# Reshaping a nanobody against a phage head-tail connector protein

The target is a phage gp6-like head-tail connector protein from Bacillota, possibly just one domain of it.

Target sequence: MDEKILLDLTKYRLGISTNVRDAYISAIIKATIKELEDEKGLKLESKNDNHVLFIADYCAWRYLSRDKDGAMPRDLQFRMHNLLVHNK

Starting nanobody: QVQLQESGGGLVQSGGSLRLSCAASRNGTFGFIMGWYRQAPGNQRELVASILITGNAKYVDSVKGRFTISRDIAENTVYLQMNSLNPEDTAVYYCKGISSYFFRQYDYWGKGTQVTVSS

Modelled complex:
Amino acid sequence: MDEKILLDLTKYRLGISTNVRDAYISAIIKATIKELEDEKGLKLESKNDNHVLFIADYCAWRYLSRDKDGAMPRDLQFRMHNLLVHNK
Amino acid sequence: QVQLQESGGGLVQSGGSLRLSCAASRNGTFGFIMGWYRQAPGNQRELVASILITGNAKYVDSVKGRFTISRDIAENTVYLQMNSLNPEDTAVYYCKGISSYFFRQYDYWGKGTQVTVSS
Repeated sequence: MDEKILLDLTKYRLGISTNVRDAYISAIIKATIKELEDEKGLKLESKNDNHVLFIADYCAWRYLSRDKDGAMPRDLQFRMHNLLVHNK
Repeated sequence: QVQLQESGGGLVQSGGSLRLSCAASRNGTFGFIMGWYRQAPGNQRELVASILITGNAKYVDSVKGRFTISRDIAENTVYLQMNSLNPEDTAVYYCKGISSYFFRQYDYWGKGTQVTVSS
């Protein structure tokens, strides 16, 4: 999975046009990929557009909720479950 | 509700070219990811190419170097330029859009356009 492509897409999702937060958003992306592959066992495929969109949305959520210990939105939870079921 | 409409299909000789177009009927909710899929008789629908809203394109190996996907965000249109066509490219070609809103994913499919490549 190309992290630069994911960074650009996540920034687009967030409406961020500057590079000031790139290191922070990149850290979120790296942590998200590690969680999905290592902890959830999802085999990420760069040509799978459902994976690409999910990562962008998940990273956007983590960015927007960065100072709170809030529950993952129900629609993201449902999408994560569906990806795990279909990609095992 | 977004409606996708494909055009540009038809009959072409082996080695020829076609350009497919896909337009949304309404402005504003064209997909963050747009793609072309194809389905030959007796086969499953398969990805051909996709393009992100950021402009990054992906291709399956069988079309790489021959097909080019592009998009015009202002016109809500996506294109597939198909060069060096061969009979194995014969299929119904479908346009697909993928978006999300408040973390819910939305998929949009076109009705398809037939591409037939004769030998």

The nanobody's CDR2 lies against the target's helical Ile5, Asp8, Leu9 and Tyr12 and reaches the loop at Ser46 and Lys47. CDR1 contacts Tyr12, Arg13, Asp49, Val52 and Leu53. CDR3 hydrogen-bonds to Arg13, Asn50, Asp57 and Arg79, with its Phe103 resting against Asp57, Trp61, Pro73 and Leu76.

All structures and binding effects here are computed predictions, not measurements. Numbering is sequential along each chain and follows no antibody scheme. Mutations are always in the nanobody, and each mutant is built on and compared with the reference, the best design so far.

## 1. S100E

Ser100 in CDR3 hydrogen-bonds to the target's Arg13 and Asp57. Is the S100E mutant predicted to be a stronger binder?

Result: No, much weaker. Glu100 forms a salt bridge with Arg13 but sits against the similarly charged Asp57, and the nanobody's Tyr59 loses its backbone hydrogen bond to Lys47. Repulsion and added bulk probably outweigh the new bridge.

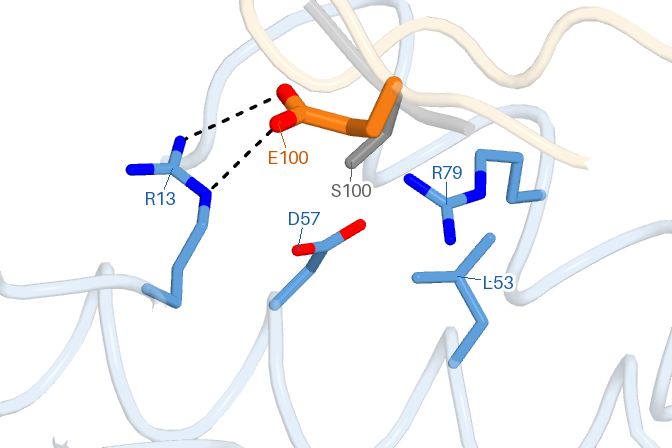
S100E beside the target's Arg13 and Asp57, with the old side chain gray, the new one orange and target residues blue. The close-ups each come from a single predicted structure, whose polar contacts are dashed; the text goes by what most predictions agree on, which may be fewer bonds.

## 2. K58I and I98L

Lys58 in CDR2 bonds to the target's Ser46 backbone and forms a salt bridge with Asp49. Ile98 in CDR3 only grazes Asp49, Asn50 and Leu53. Do K58I and I98L impair predicted binding?

Result: No, they improve it, and both enter the reference. Ile58 lies against Lys47, and Leu98 settles onto Asp49 and Leu53. The nanobody's Tyr37 gains a hydrogen bond to Asp49, and its Leu52 meets Leu9. Closer packing may repay the lost salt bridge, though neither mutation can be credited alone.

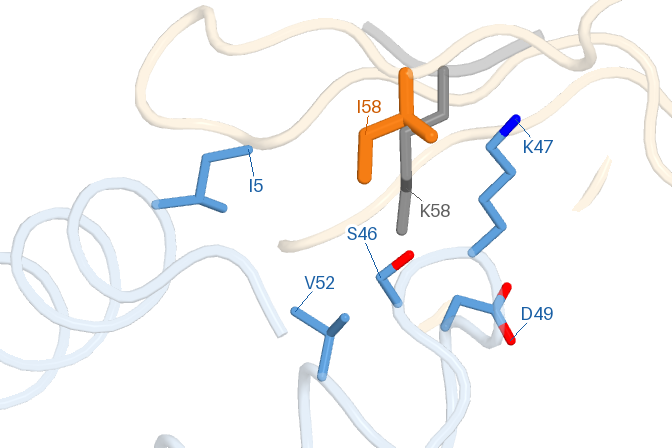
K58I near the target's Ser46, Lys47 and Asp49.

## 3. I33F and S99Q

Ile33 in CDR1 rests on the target's Asp49, Val52 and Leu53, while Ser99 in CDR3 brushes Leu53. What happens to modelled binding with I33F and S99Q?

Result: It gets weaker. Phe33 keeps those contacts and adds Leu9, while Gln99 remains marginal. The ring may fit awkwardly despite its reach, but either mutation could be responsible.

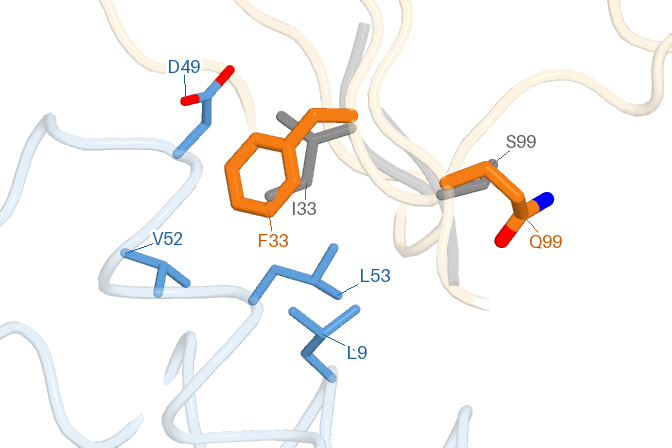
I33F and S99Q with the target's Leu9, Asp49, Val52 and Leu53.

## 4. I58A and S100K

Ile58 leans on the target's Lys47, and Ser100 hydrogen-bonds to Asp57. Is a mutant with I58A and S100K expected to bind more strongly?

Result: No, far more weakly, and it has no reliable placement on the target. Alanine removes packing surface, while lysine could attract Asp57 but repel Arg13. Either might contribute.

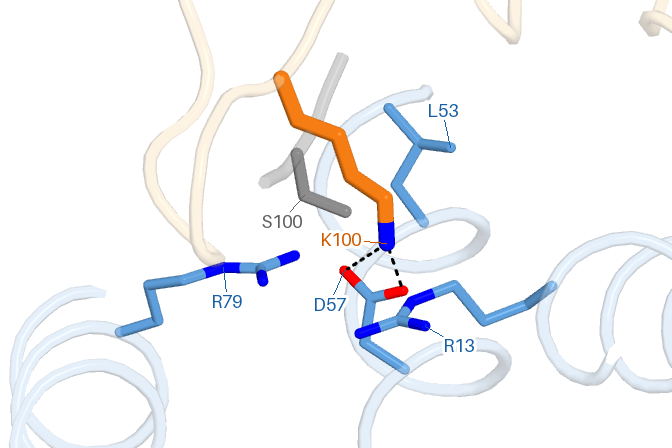
S100K near the target's Arg13, Asp57 and Arg79.

## 5. I53F and N56R

In CDR2, Ile53 contacts the target's Tyr12, and Asn56 contacts Ile5. Do I53F and N56R impair computed binding?

Result: Yes, severely. Phe53 stays on Tyr12, while Arg56 touches Ile5 and the positively charged Lys4. Neighboring contacts shift: the nanobody's Phe32 and Ile33 leave Leu53 and Thr54 leaves Asp8, while Ile33 gains Leu9 and Leu52 gains Ile5. The two larger side chains may be displacing the loops.

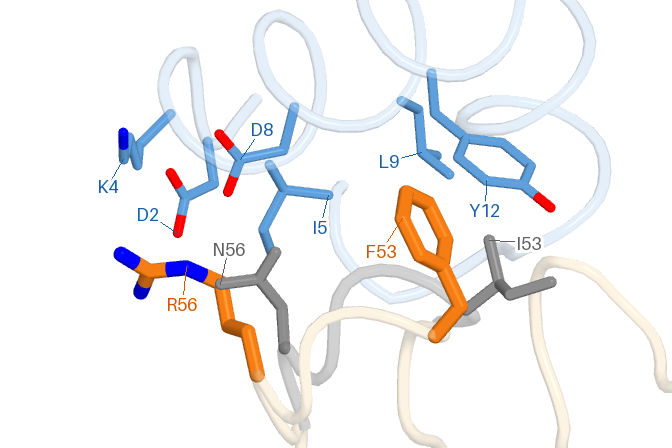
I53F and N56R beside the target's Lys4, Ile5 and Tyr12.

## 6. I33Y

Ile33 covers the target's Asp49, Val52 and Leu53. What happens to predicted binding with I33Y?

Result: It gets much weaker. Tyr33 retains only Asp49, giving up the hydrophobic Val52 and Leu53. A large ring with a polar tip seems to suit this patch poorly.

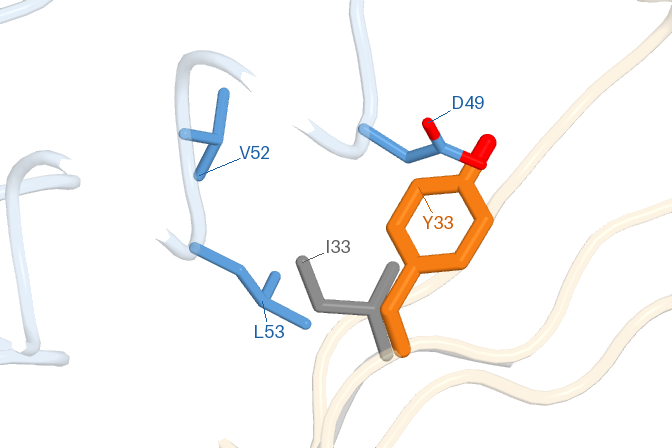
I33Y with the target's Asp49, Val52 and Leu53.

## 7. I53L

Ile53 sits against the target's Tyr12. Is the I53L mutant a stronger binder in the model?

Result: No, it is far weaker. Leu53 of the nanobody still meets Tyr12, though neighboring Phe32 no longer does. The contacts hardly explain so large a drop. Leucine matches isoleucine in size but branches farther from the backbone, so shape may matter.

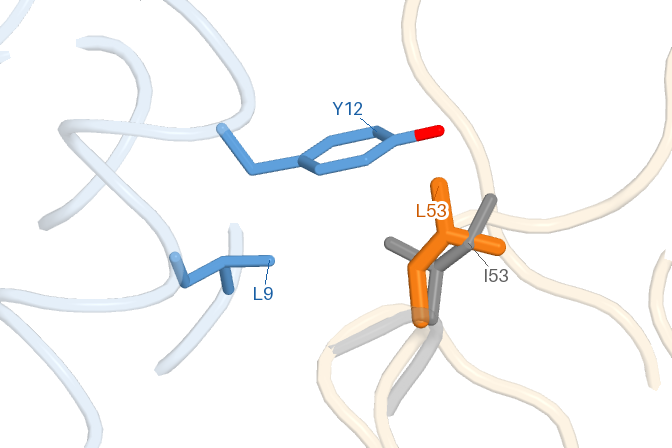
I53L beside the target's Leu9 and Tyr12.

## 8. F32N

Phe32 in CDR1 packs against the target's Tyr12, Arg13 and Leu53. Does F32N impair predicted binding?

Result: No, it improves binding, and this mutant becomes the reference. Asn32 touches only Leu53, which neighboring Ile33 now leaves. Contacts do not explain the gain, but a smaller polar residue may relieve crowding near Tyr12 and Arg13.

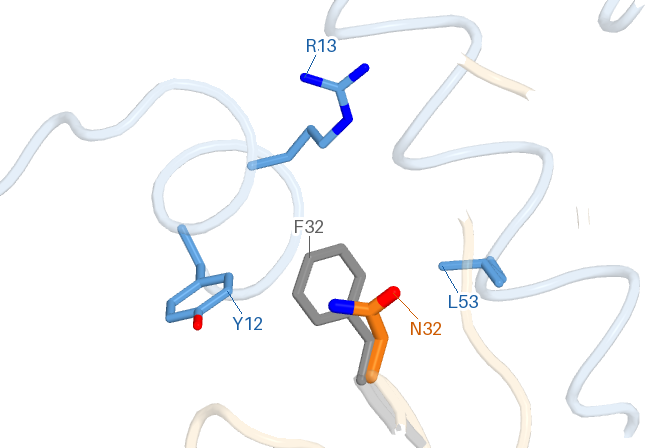
F32N with the target's Tyr12, Arg13 and Leu53.

## 9. S100I

Ser100 holds its hydrogen bond to the target's Asp57. What happens to computed binding with S100I?

Result: It falls sharply. Ile100 lies against Leu53 and cannot bond to Asp57. Elsewhere the nanobody loses Ile33's contact with Val52 and Lys96's salt bridge with Asp49. New hydrogen bonds, from Ser50 to Asp49 and Phe102's backbone to Arg13, do not compensate, nor does Gln105 touching Leu53. Together with S100E, this suggests the site prefers a small hydrogen-bond donor.

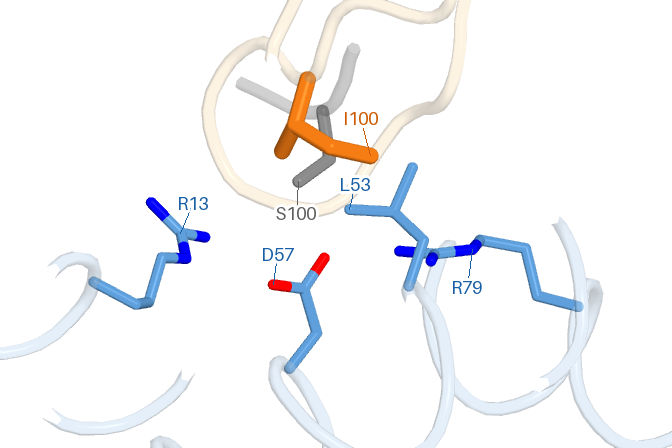
S100I near the target's Arg13, Leu53 and Asp57.

## 10. I33H and F103K

Ile33 contacts the target's Asp49 and Val52. Phe103 in CDR3 nestles against Asp57, Trp61, Pro73 and Leu76, its backbone bonded to Arg79. Is a mutant with I33H and F103K predicted to bind more strongly?

Result: No, much more weakly, with no dependable bound arrangement. Both mutations put polar groups where hydrophobic side chains were packed, a plausible cost at either site.

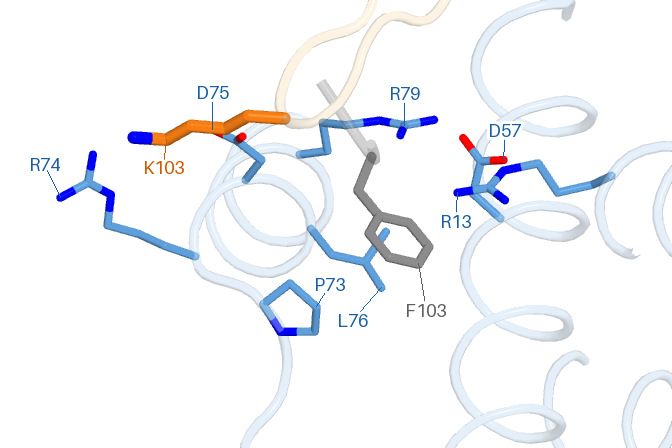
F103K overlaid on the reference pose, near the target's Asp57, Pro73, Leu76 and Arg79.

## 11. S100W and F103L

Ser100 bonds to the target's Asp57, and Phe103 occupies the adjoining patch around Trp61, Pro73 and Leu76. Do S100W and F103L impair modelled binding?

Result: Yes, greatly, and where the nanobody sits becomes uncertain. Tryptophan may overfill serine's space, and leucine may cover less than the phenyl ring. Their effects cannot be separated.

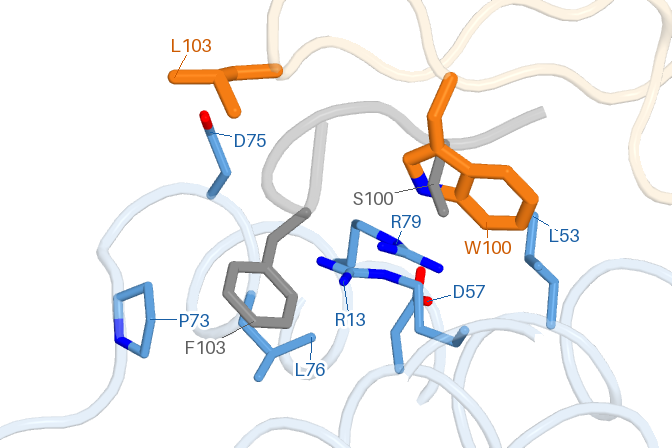
S100W and F103L overlaid on the reference pose, near the target's Arg13, Asp57, Pro73 and Leu76.

## 12. T54P and F102W

Thr54 in CDR2 lies against the target's Asp8, Leu9 and Tyr12. Phe102 in CDR3 just skims Arg13 and Asp75. What happens to expected binding with T54P and F102W?

Result: It gets far weaker. Pro54 makes no lasting contact and Trp102 merely brushes Asp75, although the nanobody's Ile33 regains Leu53. Proline may bend CDR2 away from the helix, but tryptophan could share the blame.

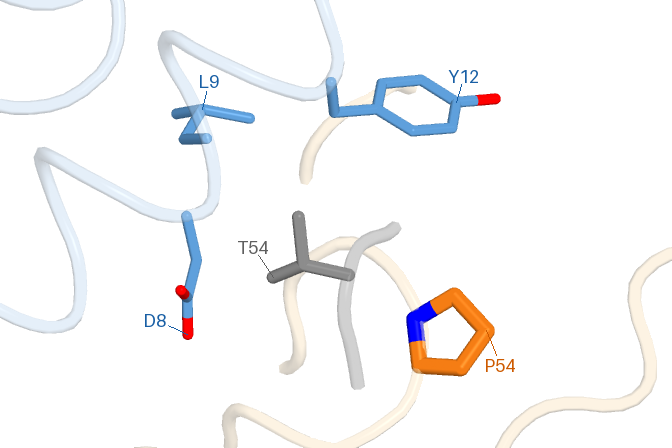
T54P beside the target's Asp8, Leu9 and Tyr12.

## 13. N56L and S100E

Asn56 touches the target's Ile5, and Ser100 bonds to Asp57. Is a mutant with N56L and S100E a stronger predicted binder?

Result: No, it is much weaker and lacks a trustworthy pose. S100E was already costly alone in the starting design, so it may account for this drop. The effect of leucine beside Ile5 remains unknown.

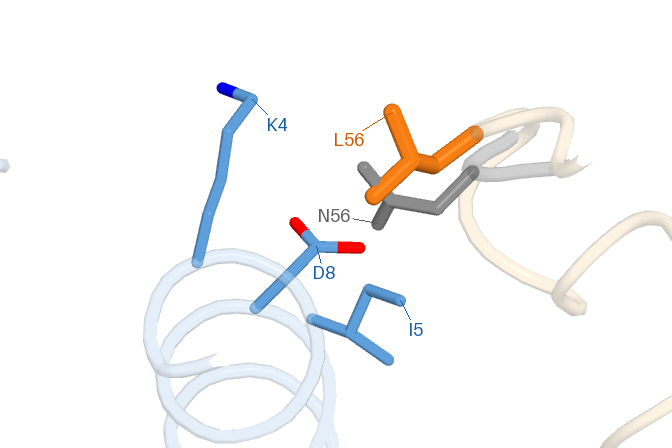
N56L near the target's Lys4, Ile5 and Asp8.

## 14. I33V and I53V

Ile33 rests on the target's Asp49 and Val52, and Ile53 on Tyr12. Do I33V and I53V impair computed binding?

Result: Yes, binding is impaired. Val53 keeps Tyr12, but Val33 retains only Asp49. At Asp49, the nanobody also trades Lys96's salt bridge for a hydrogen bond from Ser50. Val33 may be too short to reach the target's Val52.

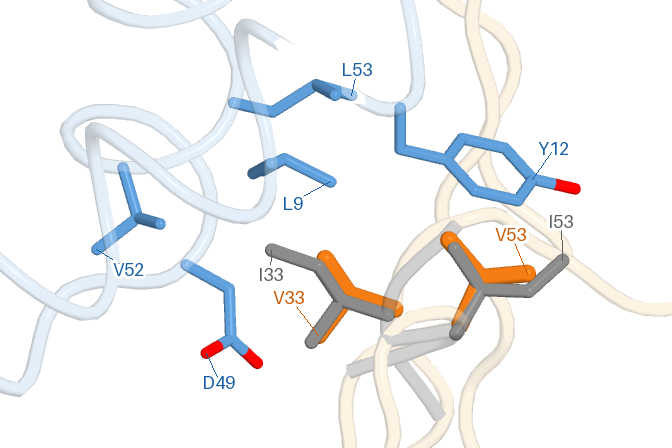
I33V and I53V with the target's Tyr12, Asp49 and Val52.

## 15. I53V and I58V

Ile53 meets the target's Tyr12, while Ile58 now spans Ile5 and Lys47. What happens to predicted binding with I53V and I58V?

Result: It weakens. Val53 stays on Tyr12, and Val58 keeps Lys47 but loses Ile5. Isoleucine's extra carbon may be what lets position 58 reach both.

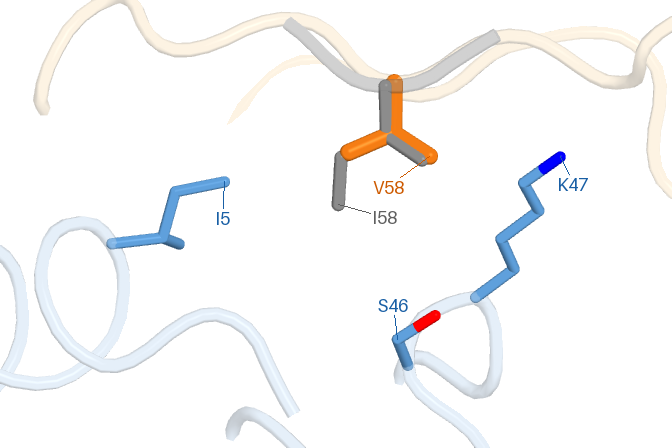
I58V near the target's Ile5, Ser46 and Lys47.

## 16. I53V

Ile53 packs against the target's Tyr12. Is the mutant with only I53V expected to be a stronger binder?

Result: No, it binds about as well, and the reference keeps Ile53. Val53 preserves the Tyr12 contact, which points to I33V and I58V as the likely costs in the previous two mutants. Valine, like isoleucine, branches next to the backbone, a feature that leucine and phenylalanine lack and this position seems to prefer.

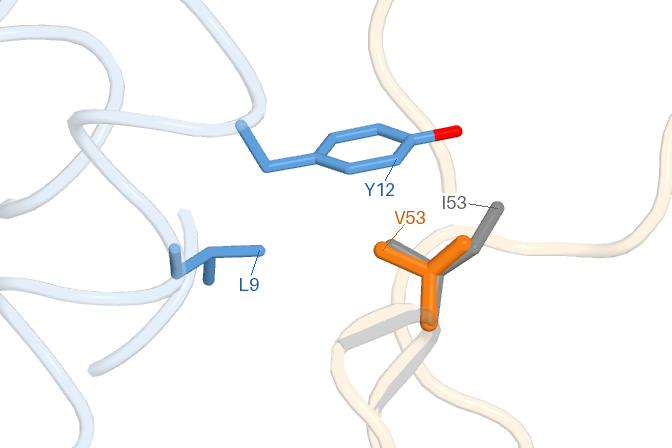
I53V beside the target's Leu9 and Tyr12.

## 17. F30R and D107T

Neither Phe30 in CDR1 nor Asp107 in CDR3 makes sustained contact with the target. Do F30R and D107T impair modelled binding?

Result: No, they improve it, and both join the reference. Arg30 and Thr107 also stay off the target, while Phe102's backbone gains a hydrogen bond to the target's Arg13. That bond also appeared with S100I, so it is no sure explanation. Altered loop shape or a more positive overall charge may help indirectly.

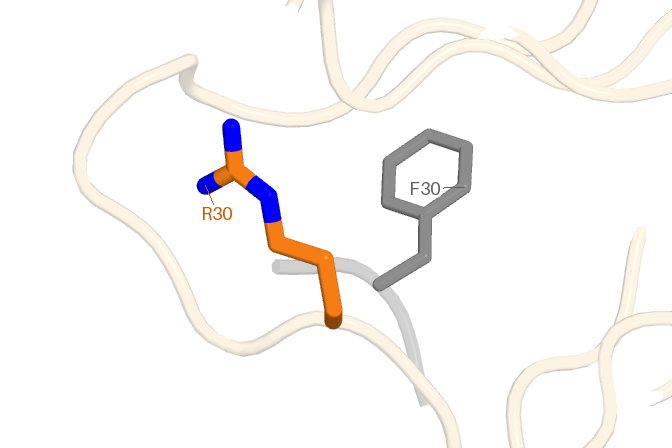
F30R, with no target residue close enough to be drawn.

## The best design

The last reference carries F30R, F32N, K58I, I98L and D107T. It is predicted to bind far better than the starting nanobody, with a confidently modelled interface.

Final sequence: QVQLQESGGGLVQSGGSLRLSCAASRNGTRGNIMGWYRQAPGNQRELVASILITGNAIYVDSVKGRFTISRDIAENTVYLQMNSLNPEDTAVYYCKGLSSYFFRQYTYWGKGTQVTVSS

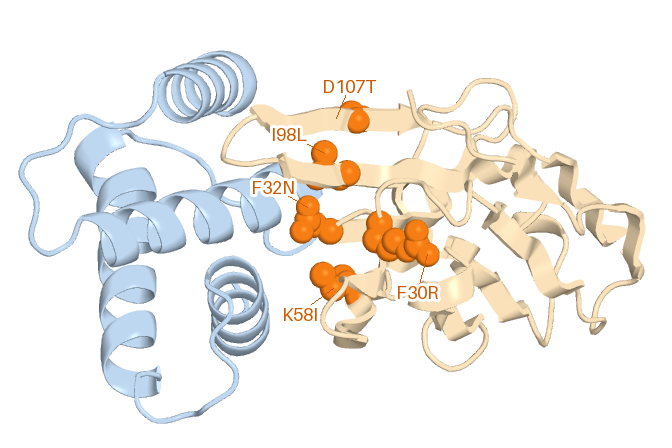
The whole final complex, with the target pale blue, the nanobody pale orange and the side chains that differ from the start as orange spheres.

## What this target wants from a binder

Along the target's helix from Ile5 to Tyr12, the predictions favor compact CDR2 side chains: isoleucine or valine at 53, supported by Leu52, Thr54 and Asn56. Beside Tyr12 and Arg13, they prefer asparagine to phenylalanine at nanobody position 32.

Around the target's Lys47, Asp49, Val52 and Leu53, they favor medium-sized aliphatic residues: Ile33, plus Ile58 and Leu98, which were introduced together. Polar partners complete this patch, with the nanobody's Tyr37 and Lys96 engaging Asp49, and its Asp61 and Tyr59 backbone engaging Lys47.

At the target's Asp57, the favored partner is the small, hydrogen-bonding Ser100. Phe103 covers Trp61, Pro73 and Leu76 and is worth keeping, although it was only replaced alongside other mutations.

The predictions argue against larger or charged residues at 100, rings or a shorter chain at 33, leucine at 53 and shortening 58, and more tentatively against proline at 54. Throughout, they favor side chains that fit over those that simply touch more of the target.